Reading an antibody interface on MazF

The binder covers a patch of MazF, an mRNA interferase from Actinomycetes, made of a short strand bearing a tryptophan, the loop leading into it, the start of the following helix, and a loop near the N terminus. Every structure here is computed, and every verdict on binding comes from a prediction rather than a measurement.

The target sequence is: MTGDYGYSRGEVFRIKAPRDQRGHEQDGTRYAVIVQANHLLSLSTVLVAPTSTSSRETDFRPEVEVRGKTTRVLVEQTRAVDPGRLGESVGWLTGPEMAAVDQALKDVLGLP

The starting antibody Fv, numbered sequentially along each chain, is: VH: QVQLQESGPGLVKPSETLSLTCTVSGFSVSESSWHWVRQAPGKGLEWLGVIFGNGDTKYNTPFTSRLTISVDTSKNQFSLKLSSVTAADTAVYYCARTSGGAIAHWGQGTLVTVSS VL: EIVLTQSPDFQSVTPKEKVTITCRASQSVGLDLHWYQQKPDQSPKLLIKHATTLESGIPSRFSGSGSGTDFTLTINSLEAEDAATYYCQQNSNFPLTFGQGTKLEIK

Predicted structure:
């Protein structure tokens, strides 16, 4: 049956570990932002950009707040994941935060 | 298909706590985020707050001292408690689910009247 | 807090005509603007998400446009069943806010 995907661009999820479908803390990256265009969310995979509190500061890693904590969106590590790896919904990025992510994506992809 | 249903007392006395439960079927309460929205008779929609799958909450500013939203994963439910109610809290209360970033799936609503 | 101002507050419309309802945000919300229909004694129903995306099961006579601060909901050929109150809503910033509503009645 058609599933309810229940996610959108800018929404932040816990990503379940590849070796275990539960969100175990063995991964170095636990949360990710949906960066796929909303009109494309019916595709079989979804593009996500991971976040990390311990990442090095660079001009292309926007600072955002997830669950009240400052973190960085690692846009250069954007990847496709199976939607089944989307675990807990932990929030969404504000408009200004998502605009910074948009600019960072353009920068790392070499787009005008 | 996700379905939401509000339940709780329809009459609450002033100064007491309004308590409502939303029962969720067709989706795990821990896998999404969930809203409470209310509508006073003849008035517009007022967002009260959201609870995320991990239990974190955000509340609308006027309600930060009186509102508690919580989740019970074992019953697949989330709930609202609004303390120190007055007649101004008389409204239809809706529970709803975030889908695609919007508030997409709404319960049928339950009228709560605050009256002595 | 982002204030959403709808226009008009009320409109009486002849069936088959085109209806437009506007929503203006006090600051940019990008595409994080959604439209709802609420009929008397019913729950709100999502019509349009992300300014322009028609929700599944919604008739194609409904469409949305705009970005940033200025948004429009259009009903291209009004039907009697479209008599309702329409709300815009943003989730760009907390708190989430709704417009004050636009009531449509059929002449």

In the starting model, heavy CDR-H2 lies along target S89 to W92, light CDR-L3 meets target W92 and G95, and heavy CDR-H3 makes polar contacts with target D4 and S8. Each candidate is built from the best design so far, the incumbent, and compared with it.

1. Q: How would heavy F52Y/light N93S change the binder's engagement with the target? A: The pair is predicted to weaken it. Heavy F52, in CDR-H2, rests against target V90, G91 and W92, while light N93, in CDR-L3, only grazes target T94, G95 and P96. The substitutions add a hydroxyl to a packed ring and shorten a peripheral side chain. The candidate cannot be placed reliably on the target, and neither substitution can be blamed from this pair alone. Both are dropped.

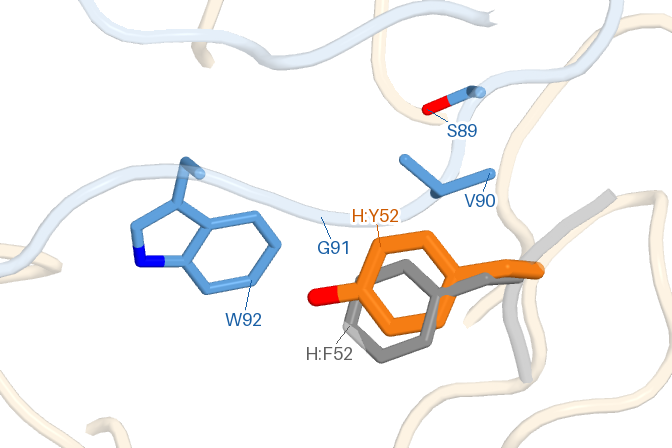
Heavy F52Y is laid onto the earlier pose, with the old side chain gray, the new one orange and target S89 to W92 blue. The close-ups each come from a single predicted structure, whose polar contacts are dashed; the description keeps to bonds found in a majority of the models.

2. Q: What is the expected affinity change for heavy F52Y alone? A: A decrease. Again there is no dependable pose, but the added hydroxyl is enough to do harm. A plausible reading is that this polar group finds too little room, or no bonding partner, where phenylalanine meets the target strand. The starting design remains the incumbent.

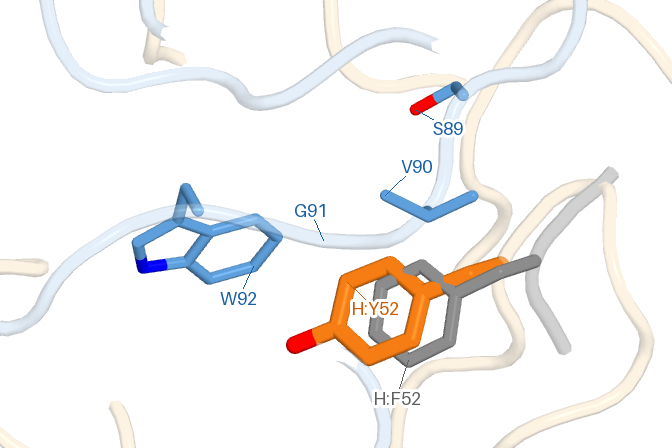
Heavy F52Y appears beside target S89, V90, G91 and W92.

3. Q: Would one anticipate light S92W to bind less well than the incumbent? A: No, far better binding is predicted. The CDR-L3 serine hydrogen-bonds to the backbone of target G95 through both its main chain and its hydroxyl. Tryptophan keeps the main-chain bond and lays its rings over target G95 and P96, at the start of the helix. Glycine and proline offer a compact, largely nonpolar surface that probably suits a broad aromatic group. Elsewhere, heavy F27 gains contact with target G6 and heavy V50 with target W92, while light H50 stops packing against target N38. Light S92W is carried forward.

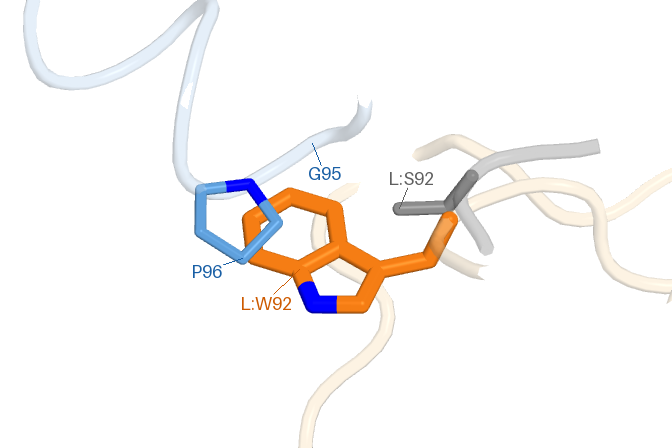
Light S92W is shown with target G95 and P96.

4. Q: How does heavy G53Q/light D32L compare with the incumbent? A: It is predicted to underperform by a wide margin. Heavy G53, in CDR-H2, shares a backbone hydrogen bond with target S89, and light D32, in CDR-L1, just brushes target G95. Glutamine may crowd the close approach of the two backbones, but with no trustworthy pose and a light-chain charge also removed, the cause stays open. Neither substitution is kept.

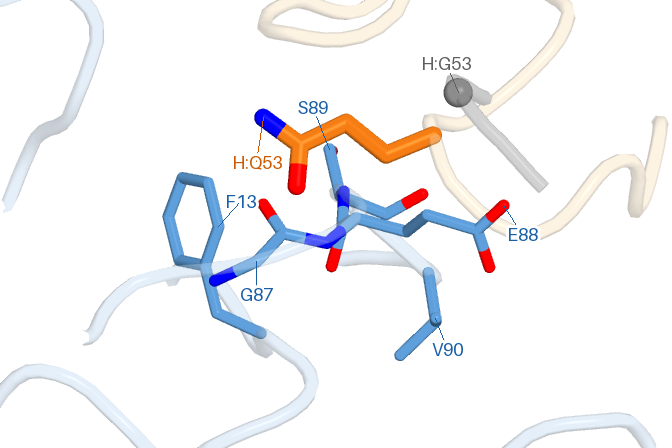
Heavy G53Q is laid onto the earlier pose near target F13 and G87 to V90.

5. Q: True or false: heavy H105T and the incumbent bind about equally? A: True, as modelled. This histidine at the end of CDR-H3 makes only glancing contact with target D4 in the incumbent, and the smaller threonine does the same. The ring seems to contribute little here, and the incumbent stays.

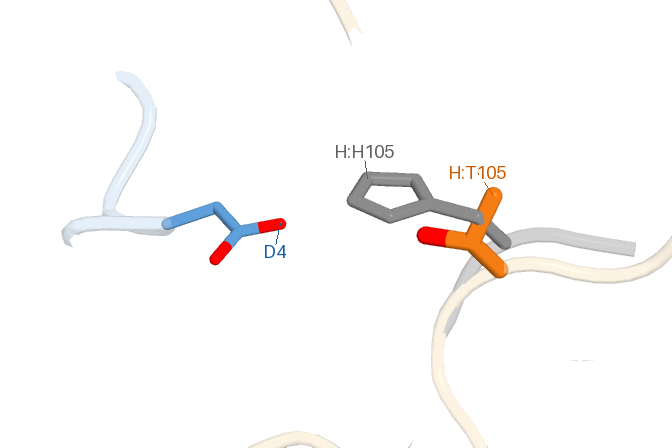
Heavy H105T is drawn next to target D4.

6. Q: Does heavy F52Y bring about stronger binding now that light W92 is in place? A: No, predicted binding weakens. Tyrosine covers target V90, G91 and W92 as phenylalanine does, but the nearby salt bridge from heavy D56 to target R67 disappears. The ring's own contacts do not explain the decline, though the hydroxyl may unsettle its surroundings. Phenylalanine is favored in both backgrounds and is retained.

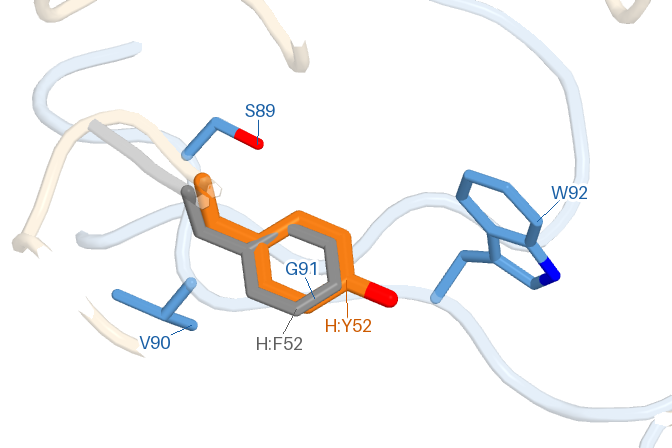
Heavy F52Y is seen alongside target S89 to W92.

7. Q: How would heavy G53S/light W92S alter engagement? A: It weakens greatly in the prediction. The incumbent uses heavy G53 for the backbone bond to target S89, and light W92 to cover target G95 and P96. This candidate adds a side chain at the first site, removes the rings at the second, and yields no reliable pose. Losing tryptophan could explain much of the drop, so the cost of heavy G53S itself is unknown. Both are discarded.

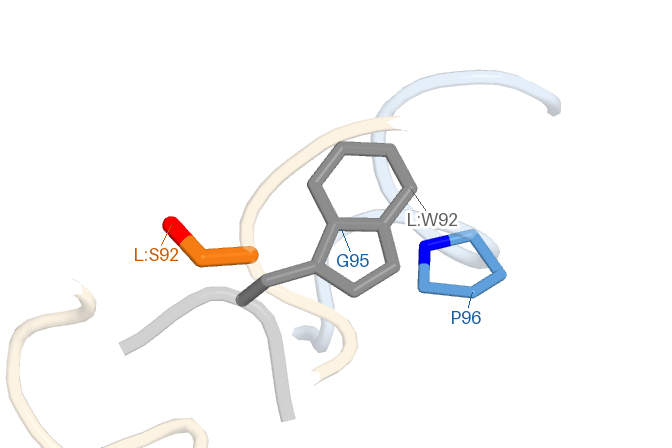
Light W92S is pictured with target G95 and P96.

8. Q: What affinity change is expected for heavy G53T? A: A large decrease. No convincing bound arrangement emerges, and this time the glycine substitution stands alone. Threonine branches right beside the main chain, so it may obstruct the approach to target S89 or resist a loop shape that glycine adopts easily. Heavy G53 stays.

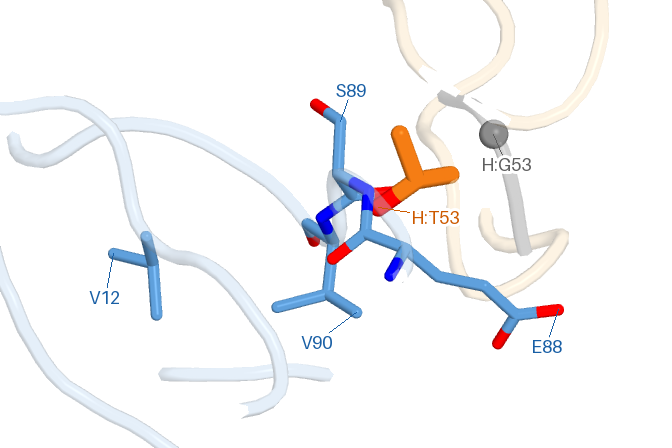
Heavy G53T is laid onto the earlier pose beside target V12, E88, S89 and V90.

9. Q: Would one anticipate weaker binding from heavy G53I/S99K? A: Yes, much weaker binding is expected. Isoleucine puts another branched group at the backbone contact with target S89. In CDR-H3, lysine replaces a serine that hydrogen-bonds to target D4. Lysine could in principle pair with that aspartate, but the pose is too uncertain to tell. The result fits a need for glycine at heavy 53 without revealing the lysine's own effect. The incumbent holds.

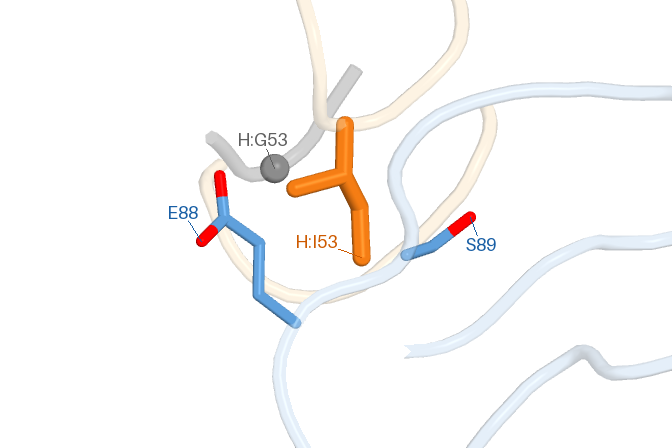
Heavy G53I appears with target E88 and S89.

10. Q: How does light S56M measure up against the incumbent? A: It probably matches it in predicted binding. The CDR-L2 serine has no consistent contact with the target, and the longer methionine only just reaches target T2. So light a touch near the chain end presumably buries little surface. The substitution is not kept.

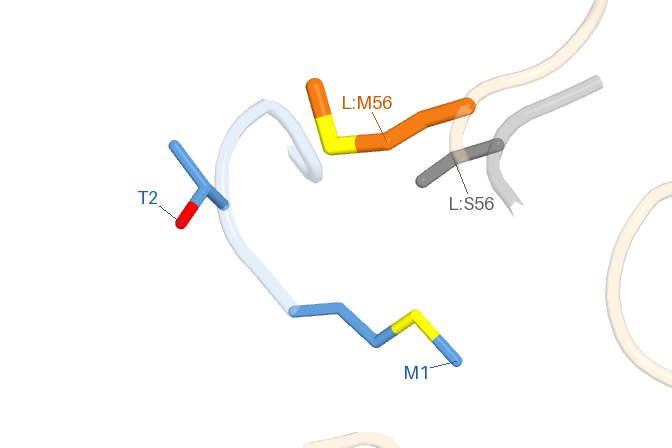
Light S56M is shown near target M1 and T2.

11. Q: True or false: heavy N54G binds about as well as the incumbent? A: False; it is predicted to bind better. The CDR-H2 asparagine leans on target E88 and V90 and shares a backbone bond with target S89. Glycine gives up that packing, keeps the bond, and adds another from its backbone to target R67. Heavy F52 now presses against target S89 and heavy D56 against target R67, while heavy H35 replaces heavy V50 against target W92. Glycine's flexibility may let the loop settle more comfortably. This candidate becomes the incumbent.

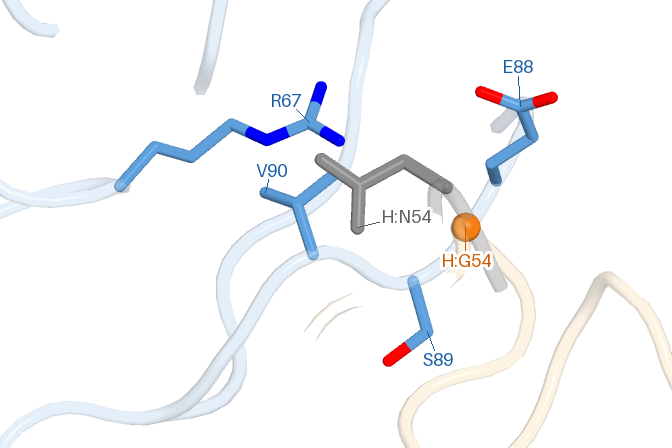
Heavy N54G is drawn among target R67, E88, S89 and V90.

12. Q: Does heavy R97F strengthen binding? A: No, computed binding matches the incumbent's. At the base of CDR-H3, arginine forms a salt bridge with target D4. Phenylalanine loses it and instead rests on target G6, which heavy S32 now contacts too. The new packing may offset the lost charge pair, or that pair may be worth little. Arginine is retained.

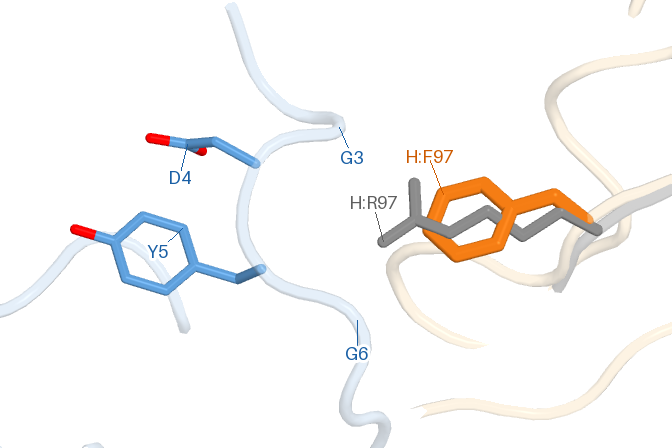
Heavy R97F is seen with target G3, D4, Y5 and G6.

13. Q: How would light W92S alone change engagement? A: It is predicted to weaken it sharply. Serine preserves the backbone bond to target G95 but no longer covers target G95 and P96, and heavy G100 loses its backbone bond to target S8. Since the local hydrogen bond survives, the value of this position probably lies in the aromatic packing. Light W92 stays.

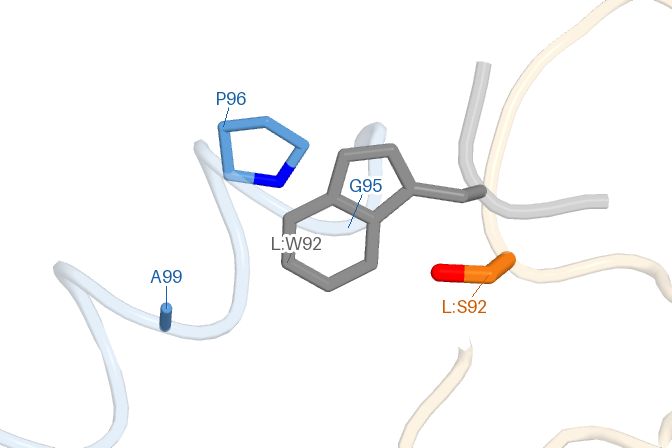
Light W92S is displayed beside target G95, P96 and A99.

14. Q: What is the expected affinity change for heavy R97K/light F94Y? A: None to speak of. Lysine maintains the salt bridge to target D4. In CDR-L3, tyrosine still lies against target W92, adds a hydrogen bond to it, and reaches target T94. Heavy S99 and H105 gain hydrogen bonds to target D4, but heavy F52 loses its packing against target S89 and heavy G100 its bond to target S8. These conservative swaps appear to rearrange contacts without net benefit, and neither is carried forward.

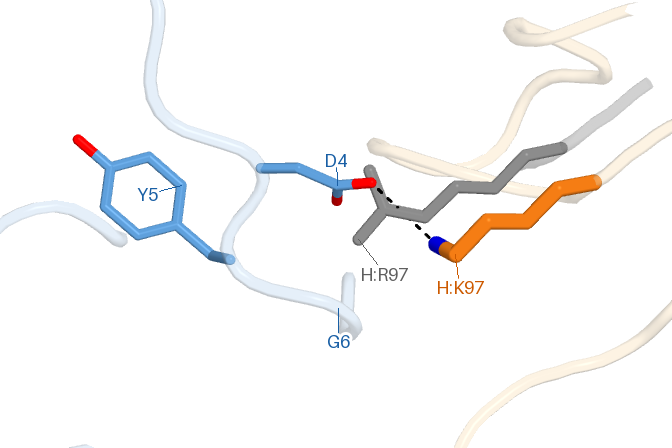
Heavy R97K is pictured near target D4, Y5 and G6.

15. Q: Would one anticipate heavy E31R/D56N to bind less well than the incumbent? A: No, better binding is predicted. In CDR-H1, glutamate merely skims the target around L86, whereas arginine lies against that leucine and hydrogen-bonds to its backbone. In CDR-H2, asparagine trades aspartate's packing and salt bridge with target R67 for a bond to the backbone of target V90. Heavy K58 gains a salt bridge to target E65, heavy V50 returns to target W92, and heavy S99 bonds to target D4. Heavy F52's packing against target S89 and heavy G100's bond to target S8 are lost. Replacing two acids with hydrogen-bond donors may suit the exposed target backbone, though neither substitution can take the credit alone. Both are kept.

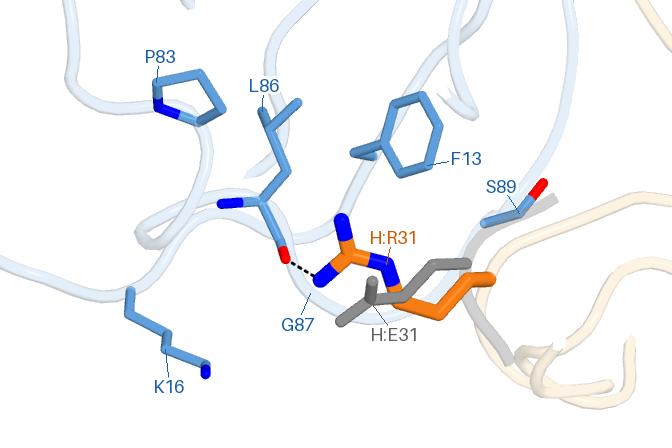
Heavy E31R appears among target F13, K16, P83, L86, G87 and S89.

16. Q: How does heavy H35M fare against the incumbent? A: It is expected to perform about the same. The CDR-H1 histidine sits against target W92, which methionine hardly reaches. Heavy S99 loses its bond to target D4 and takes over from heavy G101 in making a backbone bond to target S8. Other residues still surround target W92, which may make the histidine dispensable. The incumbent is unchanged.

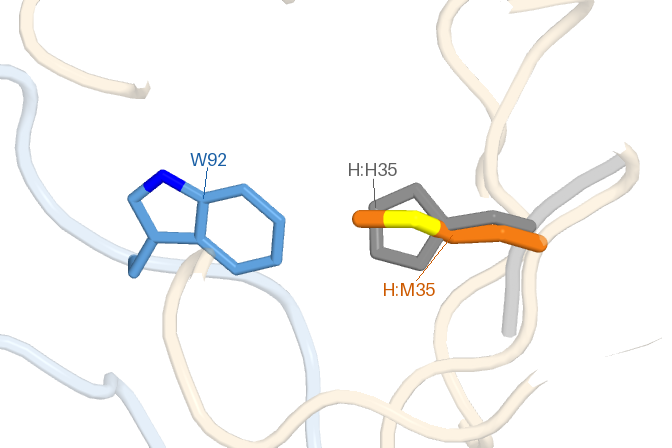
Heavy H35M is shown beside target W92.

The best design combines heavy E31R/N54G/D56N with light S92W and is predicted to bind far better than the start, with a confidently modelled interface. Its sequence is: VH: QVQLQESGPGLVKPSETLSLTCTVSGFSVSRSSWHWVRQAPGKGLEWLGVIFGGGNTKYNTPFTSRLTISVDTSKNQFSLKLSSVTAADTAVYYCARTSGGAIAHWGQGTLVTVSS VL: EIVLTQSPDFQSVTPKEKVTITCRASQSVGLDLHWYQQKPDQSPKLLIKHATTLESGIPSRFSGSGSGTDFTLTINSLEAEDAATYYCQQNWNFPLTFGQGTKLEIK

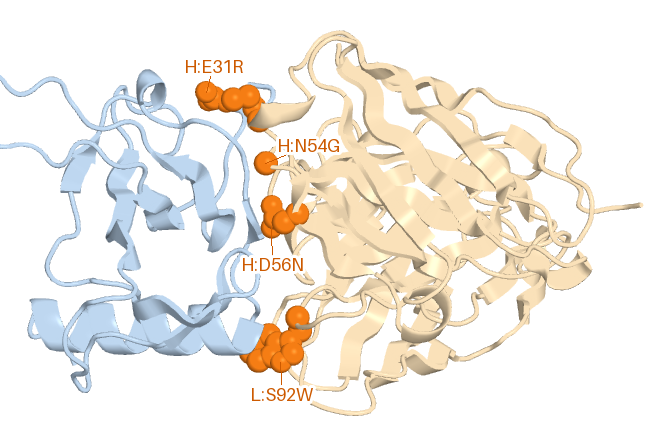
The whole final complex shows the target in pale blue, the binder in pale orange, and side chains that differ from the start as orange spheres.

For this target, the predictions favor nonpolar packing on the strand and helix, together with a close backbone fit along the preceding loop. The clearest preference is for tryptophan over serine at light 92, covering target G95 and P96. Target W92 is the hub, surrounded by residues including heavy V50 and F52 and light F94 and L96. Glycines at heavy 53 and 54 suit the backbone pairing with target S89. Heavy R31 and N56, favored as a pair, supply hydrogen bonds to the backbone of target L86 and V90.

The predictions are more tolerant toward the target's N terminus, where the substitutions tried at heavy 97, heavy 105 and light 56 make little difference, and they also accept methionine at heavy 35. They argue against adding a hydroxyl to heavy F52, shrinking light W92 to serine, and putting threonine, or probably any other bulky side chain, at heavy 53.